Fitting a nanobody to the helices and strand of a VRR-NUC domain

A protein surface that mixes charged side chains, oily patches and exposed backbone asks several things of a binder at once. Polar groups that lose their water need new partners, while nonpolar groups need side chains of a matching shape. The site considered here, on a VRR-NUC domain containing protein from Caudoviricetes, posed that problem across helices, a short strand and the adjoining loops.

The target sequence was: MKESHFQSQVIMLAKLHGWLVMHTRAVEIRPGVWKTPLTGHPGFPDLVLCHQRGRGLIFAELKSDMGRLSDSQELWLQAINENGAEHCVWRPKDIDAISTRLARRPDHD

The starting nanobody was: EVQLVESGGGLVQPGGSLRLSCAASGFTIRYALGIGWVRRAPGKGEELVARIRRGSGSTSYADSVKGRFTISADISKNTAYLQMNSLRVEDTAVYYCAKISFGPFSGDEDFDYWGQGTLVTVSS

Computed backbone of the complex, before any changes:
């Protein structure tokens, strides 16, 4: 299973700044066919980041610069939003803003 | 394949009304963050004229159309509408329907799919 360069960068930044990381990954079940080995509703965000010292709990979807959200991903993000939890859709172009968010408390500045 | 298909444009005299429709396929309006209507007049940039958010149900309008235009959605038909009343010559534009999705951080928005547009011409 390969992790993209962007995914690796985000995970490394999160760990550097004290976030516990839950990362789902797809597995190849047959040539060219990839599935995430989870039960429940499809489309759960790629990352859950939980800060060890109370700087937040983030549900983050990772996309390529051109990637689009599916209906199932939008369903999850909408539900997370309705419950007031921090949610993100991160792309490689956002890396500087991601680094800034992971380095600081959300209510601090 | 995600598609947004606008209809209902045409030629109308000042003071008249039109109702634009935006039929969505390949996604469910119920699950989207929202739908917006954007217009482009010749020689001008894009203007977001109306927006409806699914979660809050809130609507917002450009100052130029406030009180004259109304955005709505019919979930059962997977269709959004723009009711345009008291039309003026300056409302002449191609009107686009756009899907609103989540941006990079909480509170951010992104327009990820656009229709091909429908022309509205307001003239005597």
């Amino acid at each position: 299973m390969k992790e993209s360069h962007f995914q690796s960068q985000v995970i490394m930044l999160a760990k550097l700044h004290g976030w516990l990381v839950m990362h789902t990954r797809a597995v190849e079940i047959r040539p060219g066919v990839w599935k995430t080995p989870l039960t429940g509703h499809p489309g759960f965000p790629d990352l859950v980041l939980c800060h060890q010292r109370g700087r937040g709990l983030i549900f983050a979807e990772l996309k390529s610069d051109m990637g689009r959200l599916s209906d199932s991903q939008e369903l999850w993000l909408q539900a997370i939003n309705e419950n007031g939890a921090e949610h993100c859709v991160w792309r490689p172009k956002d890396i500087d803003a991601i680094s800034t968010r992971l380095a600081r408390r959300p209510d601090h500045d | 394949e995600v598609q947004l298909v606008e209809s209902g444009g045409g030629l109308v005299q000042p003071g008249g009304s039109l109702r634009l429709s935006c039929a969505a396929s390949g996604f469910t309006i119920r699950y989207a963050l929202g739908i917006g209507w954007v217009r482009r007049a010749p020689g001008k940039g894009e203007e977001l004229v109306a927006r409806i958010r699914r979660g809050s149900g809130s609507t917002s309008y450009a100052d130029s159309v406030k009180g004259r235009f109304t955005i709505s959605a019919d979930i059962s038909k997977n269709t959004a509408y723009l009711q345009m009343n008291s039309l003026r010559v300056e409302d002449t534009a191609v009107y686009y329907c756009a899907k609103i999705s989540f941006g990079p951080f909480s509170g951010d928005e992104d327009f990820d799919y656009w229709g091909q547009g429908t022309l509205v011409t307001v003239s005597s």

All structures and outcomes below came from computational prediction, and none was measured in the lab. Residues are numbered sequentially along each chain, without an antibody numbering scheme.

At the start, the nanobody's first binding loop, CDR1, placed Thr28 and Tyr31 against the target helix carrying Asp71, Glu74 and Leu75. Its third loop, CDR3, made most of the contacts, reaching from target Arg68 across that helix to the strand running from His87 to Trp90.

The first design changed binder Asp110 to Tyr, and predicted affinity was far lower than for the start. The aspartate had only grazed target Arg91, and the variant could not be placed reliably on the target. Losing a negative charge near that arginine, or adding a bulky ring, may have mattered more than the light contact suggested.

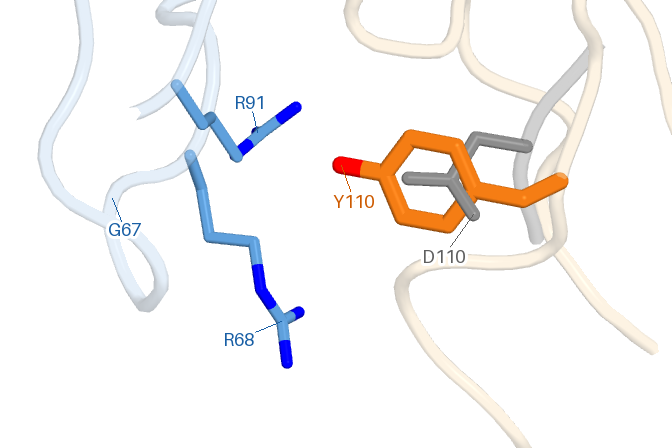
Asp110 to Tyr is overlaid on the earlier pose, with the old side chain gray, the new one orange and target residues, including Arg68 and Arg91, blue. Throughout, dashed lines are the polar contacts of just the one model drawn; the description keeps to bonds found in a majority of the models.

Changing Phe105 to Trp in CDR3 was predicted to be deleterious. The phenylalanine had nestled between Cys88 and Trp90 on the target's strand and Ala97 and Arg101 on a helix. No dependable bound structure emerged with tryptophan, whose larger ring may have been too much for that space.

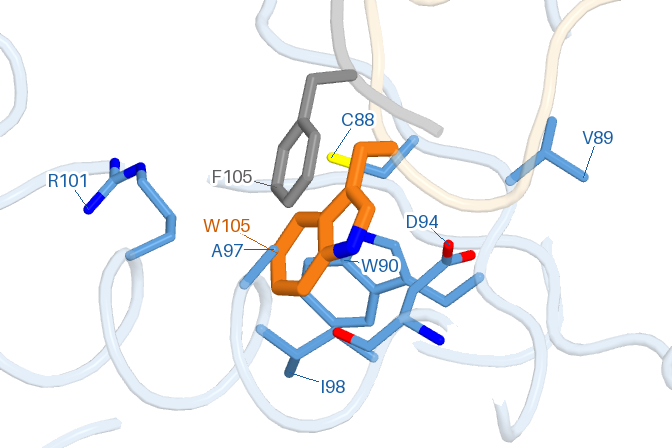
Phe105 to Trp is overlaid on the earlier pose among target Cys88, Trp90, Ala97 and Arg101.

Binder Phe102 to Leu lowered predicted affinity sharply. This second CDR3 ring had rested against target Leu69, Leu77, Gln78 and His87, and without it the binding arrangement was uncertain. Leucine is also hydrophobic, so the patch appeared to need the reach or flat face of the ring as well.

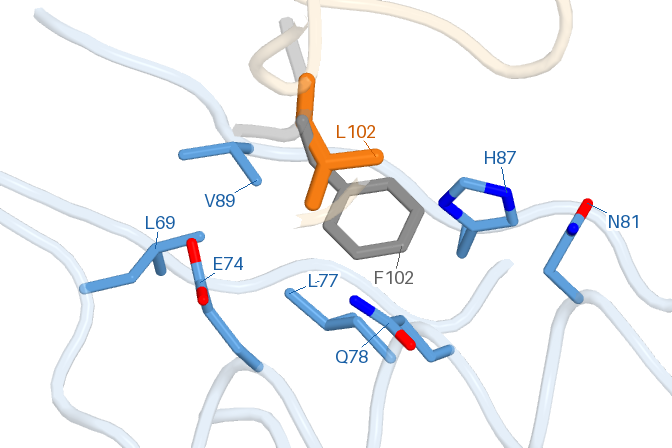
Phe102 to Leu is shown with target Leu69, Leu77, Gln78 and His87.

At the same position, Phe102 to Pro was predicted to be strongly deleterious, again with no convincing complex. Proline could hardly cover the same patch, and it also restricts the backbone. Both replacements were consistent with a need for the aromatic side chain.

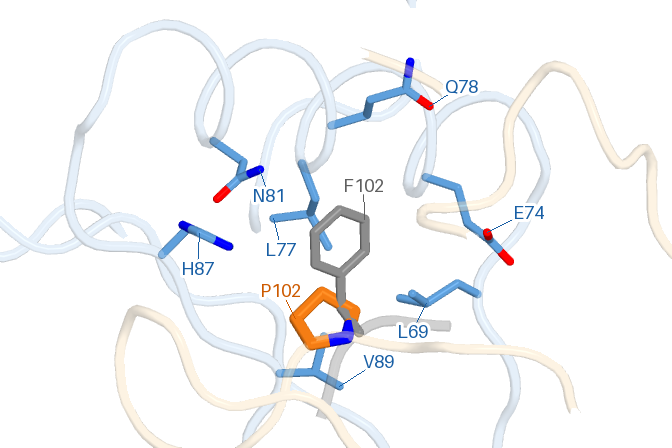
Phe102 to Pro appears beside target Leu69, Leu77, Gln78 and His87.

The next design paired binder Tyr31 to Phe with Ser101 to Trp, and its predicted affinity fell far below the start. Tyr31 had leaned on target Leu75, while Ser101 had hydrogen bonded to target Glu74. The variant's placement was unresolved. Swapping a small hydroxyl side chain for a large ring was the more drastic change, but the two effects could not be separated.

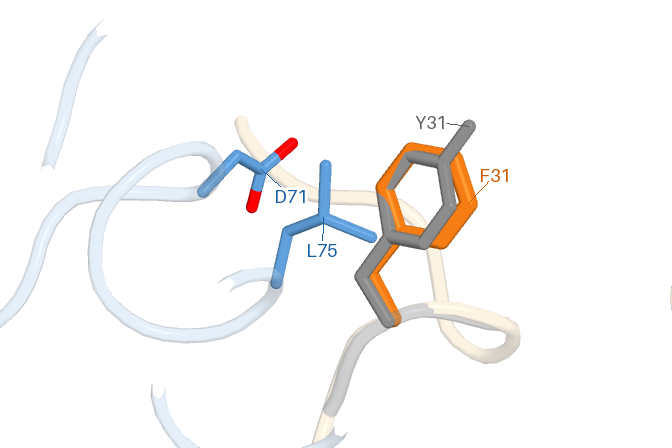
Tyr31 to Phe is overlaid on the earlier pose near target Asp71 and Leu75.

Combining Leu33 to Phe in CDR1 with Arg54 to Asn in CDR2 gave much higher predicted affinity. Position 33 went from brushing target Glu74 and Gln78 to brushing Gln78 and Asn81, and position 54 stayed at the fringe of Gln78. The clearer gains were nearby: binder Tyr31 now packed against target Glu74, and the backbone of binder Ala32 hydrogen bonded to target Gln78. The pair may have helped CDR1 settle onto the helix. This became the best design so far, and both edits were carried forward.

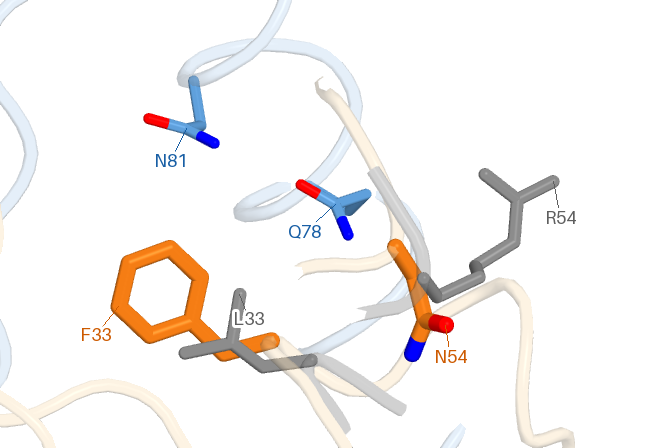
Leu33 to Phe and Arg54 to Asn are shown with target Gln78 and Asn81.

On that background, binder Tyr31 to Asp was predicted to be highly deleterious. The tyrosine had lain across target Asp71, Glu74 and Leu75, whereas aspartate scarcely reached the latter two. Binder Thr28 lost its hydrogen bonds to Asp71 and Ala32 lost its bond to Gln78, although binder Asn54 gained a backbone bond to Gln78. A short, negative side chain was probably a poor substitute for a ring on this acidic stretch.

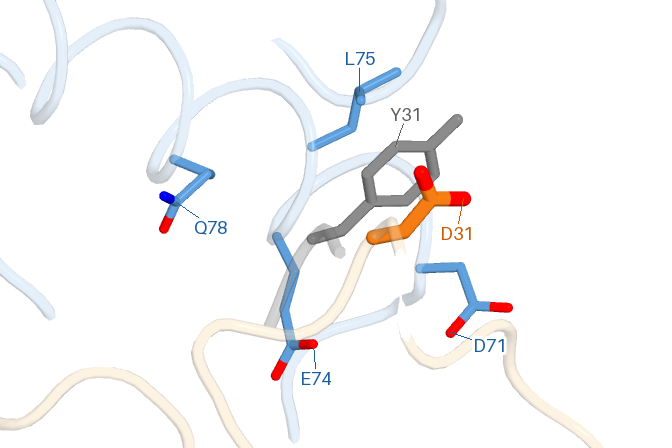
Tyr31 to Asp is shown against target Asp71, Glu74, Leu75 and Gln78.

Next door in CDR1, Ala32 to Leu left predicted affinity far below the best design so far. The backbone hydrogen bond to target Gln78 gave way to glancing contacts with Glu74 and Gln78, and binder Tyr31 lost its packing against Asp71 and Glu74. The extra bulk seemed to keep the loop from lying close to the helix.

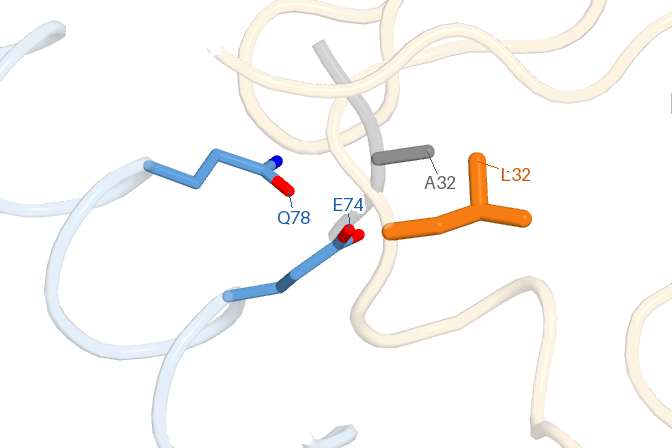
Ala32 to Leu appears next to target Glu74 and Gln78.

Two CDR3 edits, Ser101 to Arg and Gly107 to Ser, together brought a large drop in predicted affinity. Ser101 had bonded to target Glu74, and Gly107 had just skimmed target His87. Arginine might seem a natural partner for glutamate, but no trustworthy pose resulted. Its length may not have fitted, or the loop may have needed glycine's flexibility.

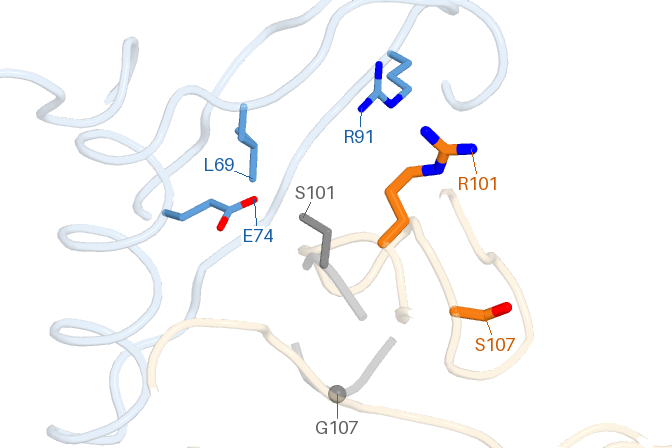
Ser101 to Arg and Gly107 to Ser are shown with target Leu69, Glu74 and Arg91.

Binder Thr28 to Val with Ser101 to Tyr was predicted to be strongly deleterious. Both original residues had offered small hydroxyl side chains to target acids, Thr28 to Asp71 and Ser101 to Glu74. Valine lacks the hydroxyl and tyrosine holds it much farther out, so either edit could explain why the complex was no longer well defined.

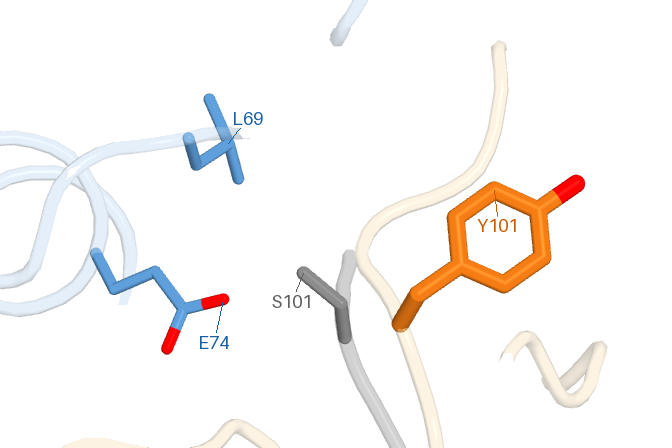
Ser101 to Tyr is drawn near target Leu69 and Glu74.

Changing Ser106 to Pro in CDR3 was predicted to be beneficial. Serine had hydrogen bonded to both the backbone and side chain of target His87, while proline packed against Glu86 and His87 instead. The backbone bond from binder Pro104 to target Val89 also disappeared, though in the new structure binder Gly103 bonded to Val89. Close packing and a stiffer loop may have outweighed the lost bonds. Pro106 joined Phe33 and Asn54 in the best design so far.

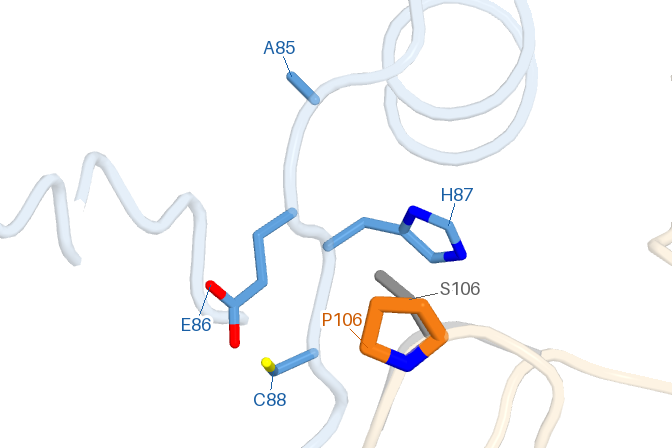
Ser106 to Pro is shown alongside target Glu86, His87 and Cys88.

With binder Ala32 to Asp and Phe105 to Ile added to that design, predicted affinity was much lower. Ala32 had supplied the backbone bond to target Gln78, and Phe105 had filled the space by target Cys88, Trp90, Ala97 and Arg101. The variant found no clear binding position. A new charge near the acidic helix and the loss of a ring were both plausible causes.

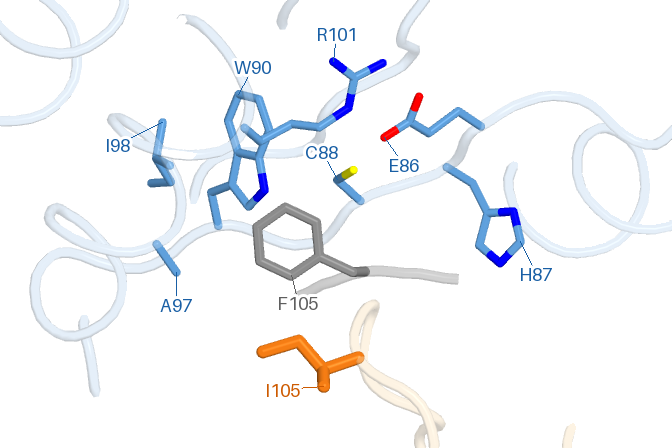
Phe105 to Ile is overlaid on the earlier pose beside target Cys88, Trp90, Ala97 and Arg101.

Tyr31 to Leu in CDR1 greatly lowered predicted affinity. Of the tyrosine's target partners, Asp71, Glu74 and Leu75, leucine kept only Asp71. Backbone hydrogen bonds from binder Thr28 and Ala32 were lost too, as was a salt bridge that binder Arg30 made with target Glu82 in the best design so far. Since leucine is uncharged, this suggested that the ring itself helped position the loop.

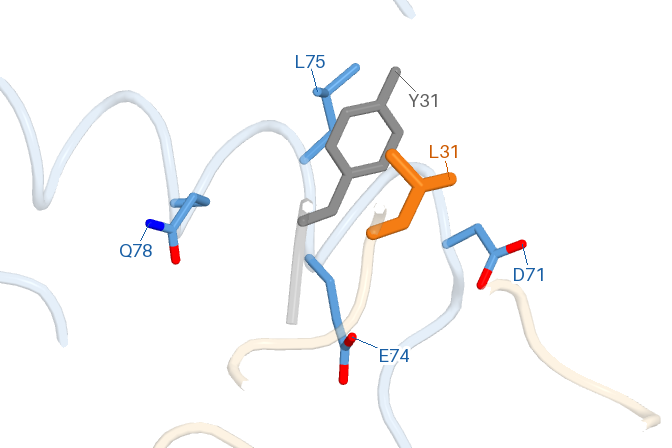
Tyr31 to Leu is drawn with target Asp71, Glu74, Leu75 and Gln78.

A design combining binder Tyr31 to Leu with Phe102 to Val was predicted to be severely deleterious. It removed one ring from the target helix and another from the patch formed by target Leu69, Leu77, Gln78, Asn81 and His87, leaving no reliable model of the complex. Because the leucine edit was already costly alone, valine's share remained unknown.

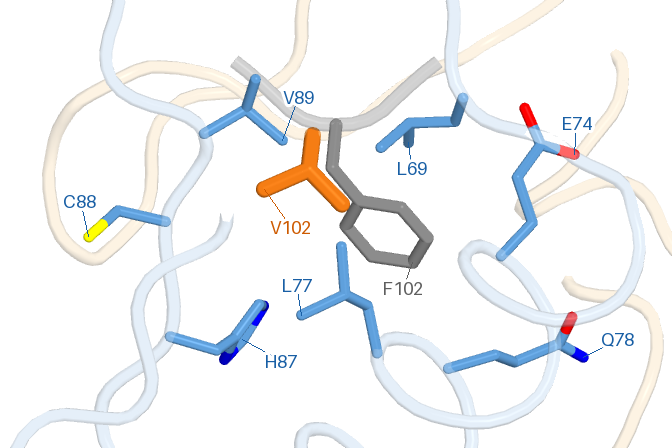
Phe102 to Val appears among target Leu69, Leu77, Gln78 and His87.

Editing binder Gly55 to His and Gly103 to Tyr made predicted affinity far lower. Gly55 in CDR2 had sat at the margin of target Gln78 and Glu82, and Gly103 in CDR3 had paired backbone to backbone with target Val89. The new contacts could not be established, but large side chains may have crowded either spot or disfavored a turn that glycine allowed.

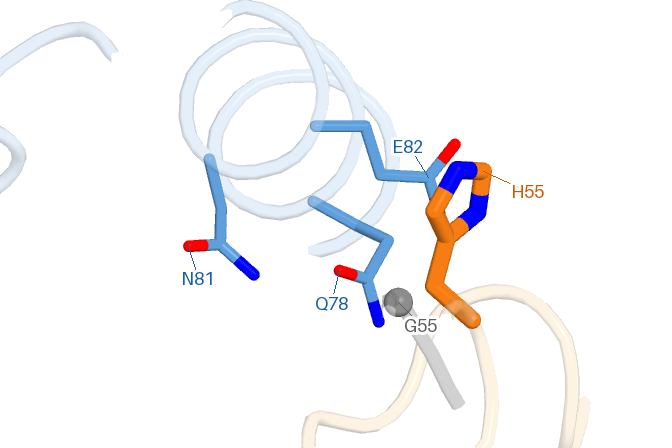
Gly55 to His is overlaid on the earlier pose near target Gln78, Asn81 and Glu82.

Phe105 to Arg together with Tyr113 to Trp, both in CDR3, gave lower predicted affinity. Arginine gave up the phenylalanine's packing and made only faint contact with target His87, perhaps because a positive charge was unwelcome near target Arg101. Tryptophan still lay against target Arg68 but lacked the tyrosine's hydrogen bond to it. Binder Pro106 and Asp112 also lost their packing on His87 and Arg68, respectively, so both edits may have contributed.

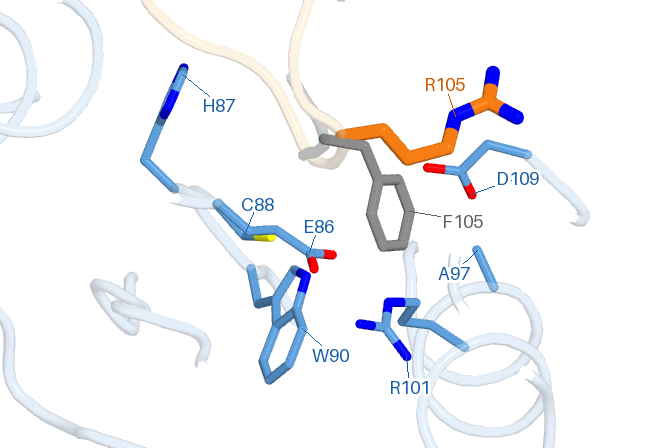
Phe105 to Arg is shown with target His87, Cys88, Trp90, Ala97 and Arg101.

For binder Arg30 to Leu with Gly103 to Ser, the predicted effect was strongly deleterious. Leucine could not replace the salt bridge to target Glu82, and even a small serine might have disturbed the backbone pairing with target Val89. With no credible bound structure, neither explanation could be singled out.

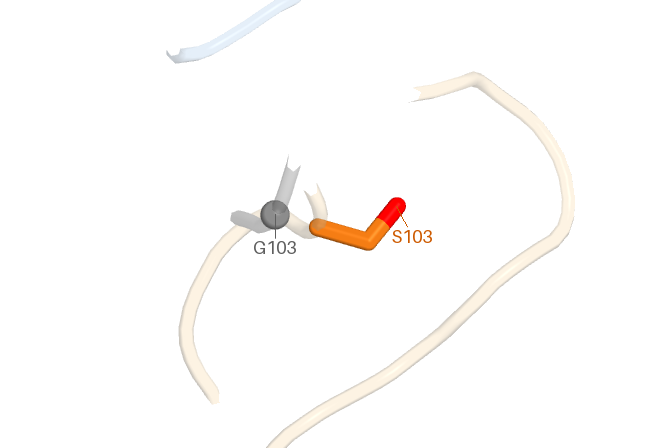
Gly103 to Ser is shown with no target residue close enough to be drawn.

Returning binder Phe33 to Leu while changing Gly55 to Arg produced much lower predicted affinity. Both positions went from marginal to definite contacts, with Leu33 making a backbone hydrogen bond to target Glu74 and Arg55 resting on target Gln78. However, binder Arg30 lost its salt bridge to Glu82, and binder Tyr31 lost its packing on Glu74. The new contacts apparently came at the expense of more valuable ones.

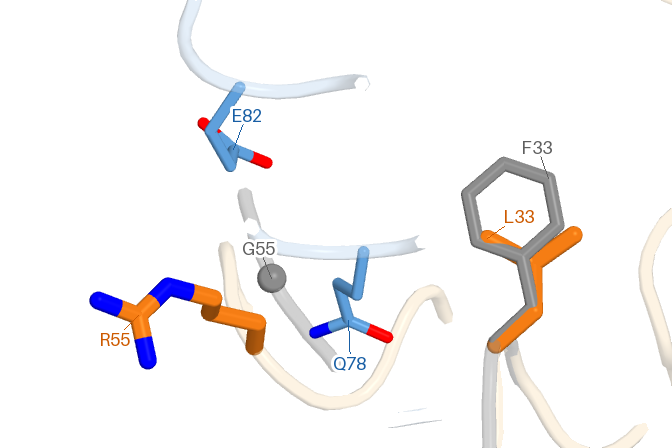
Gly55 to Arg and Phe33 to Leu are shown near target Gln78 and Glu82, with the old binder overlaid on the new pose.

The best design overall carried Leu33 to Phe, Arg54 to Asn and Ser106 to Pro, and its predicted affinity was far higher than that of the start, with a confidently modelled interface. Its sequence was: EVQLVESGGGLVQPGGSLRLSCAASGFTIRYAFGIGWVRRAPGKGEELVARIRNGSGSTSYADSVKGRFTISADISKNTAYLQMNSLRVEDTAVYYCAKISFGPFPGDEDFDYWGQGTLVTVSS

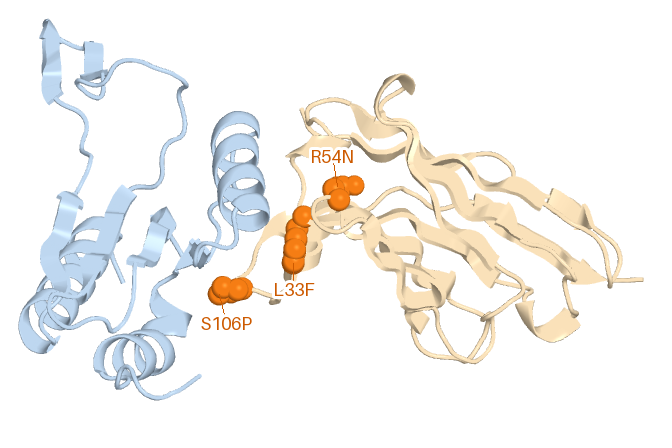
The whole final complex is shown with the target pale blue, the binder pale orange and the side chains that differ from the start as orange spheres.

Taken together, the predictions favored a binder built around aromatic side chains: Tyr31 across the target's acidic helix, Phe102 on the patch around target Leu69 and Leu77, and Phe105 beside target Trp90 and Ala97. Around these rings, the favored design met the target's acids with small hydroxyl groups at Thr28 and Ser101 and positive charges at Arg30 and Lys99, while binder Asp110 and Tyr113 engaged target Arg91 and Arg68, respectively. It kept Ala32 and Gly103 small where the binder's backbone approached the target, set Pro106 beside the strand, and carried Phe33 and Asn54, whose benefit was seen only as a pair.

The predictions argued against trading the anchoring rings for aliphatic or charged side chains, enlarging Phe105 or Ala32, and replacing Asp110 with a bulky neutral residue. Bulk at Ser101 or at the loop glycines also looked unfavorable, though only combined edits tested it. Above all, they favored keeping CDR1 seated along the helix and CDR3 close against the strand, even over gaining a new contact at the edited position.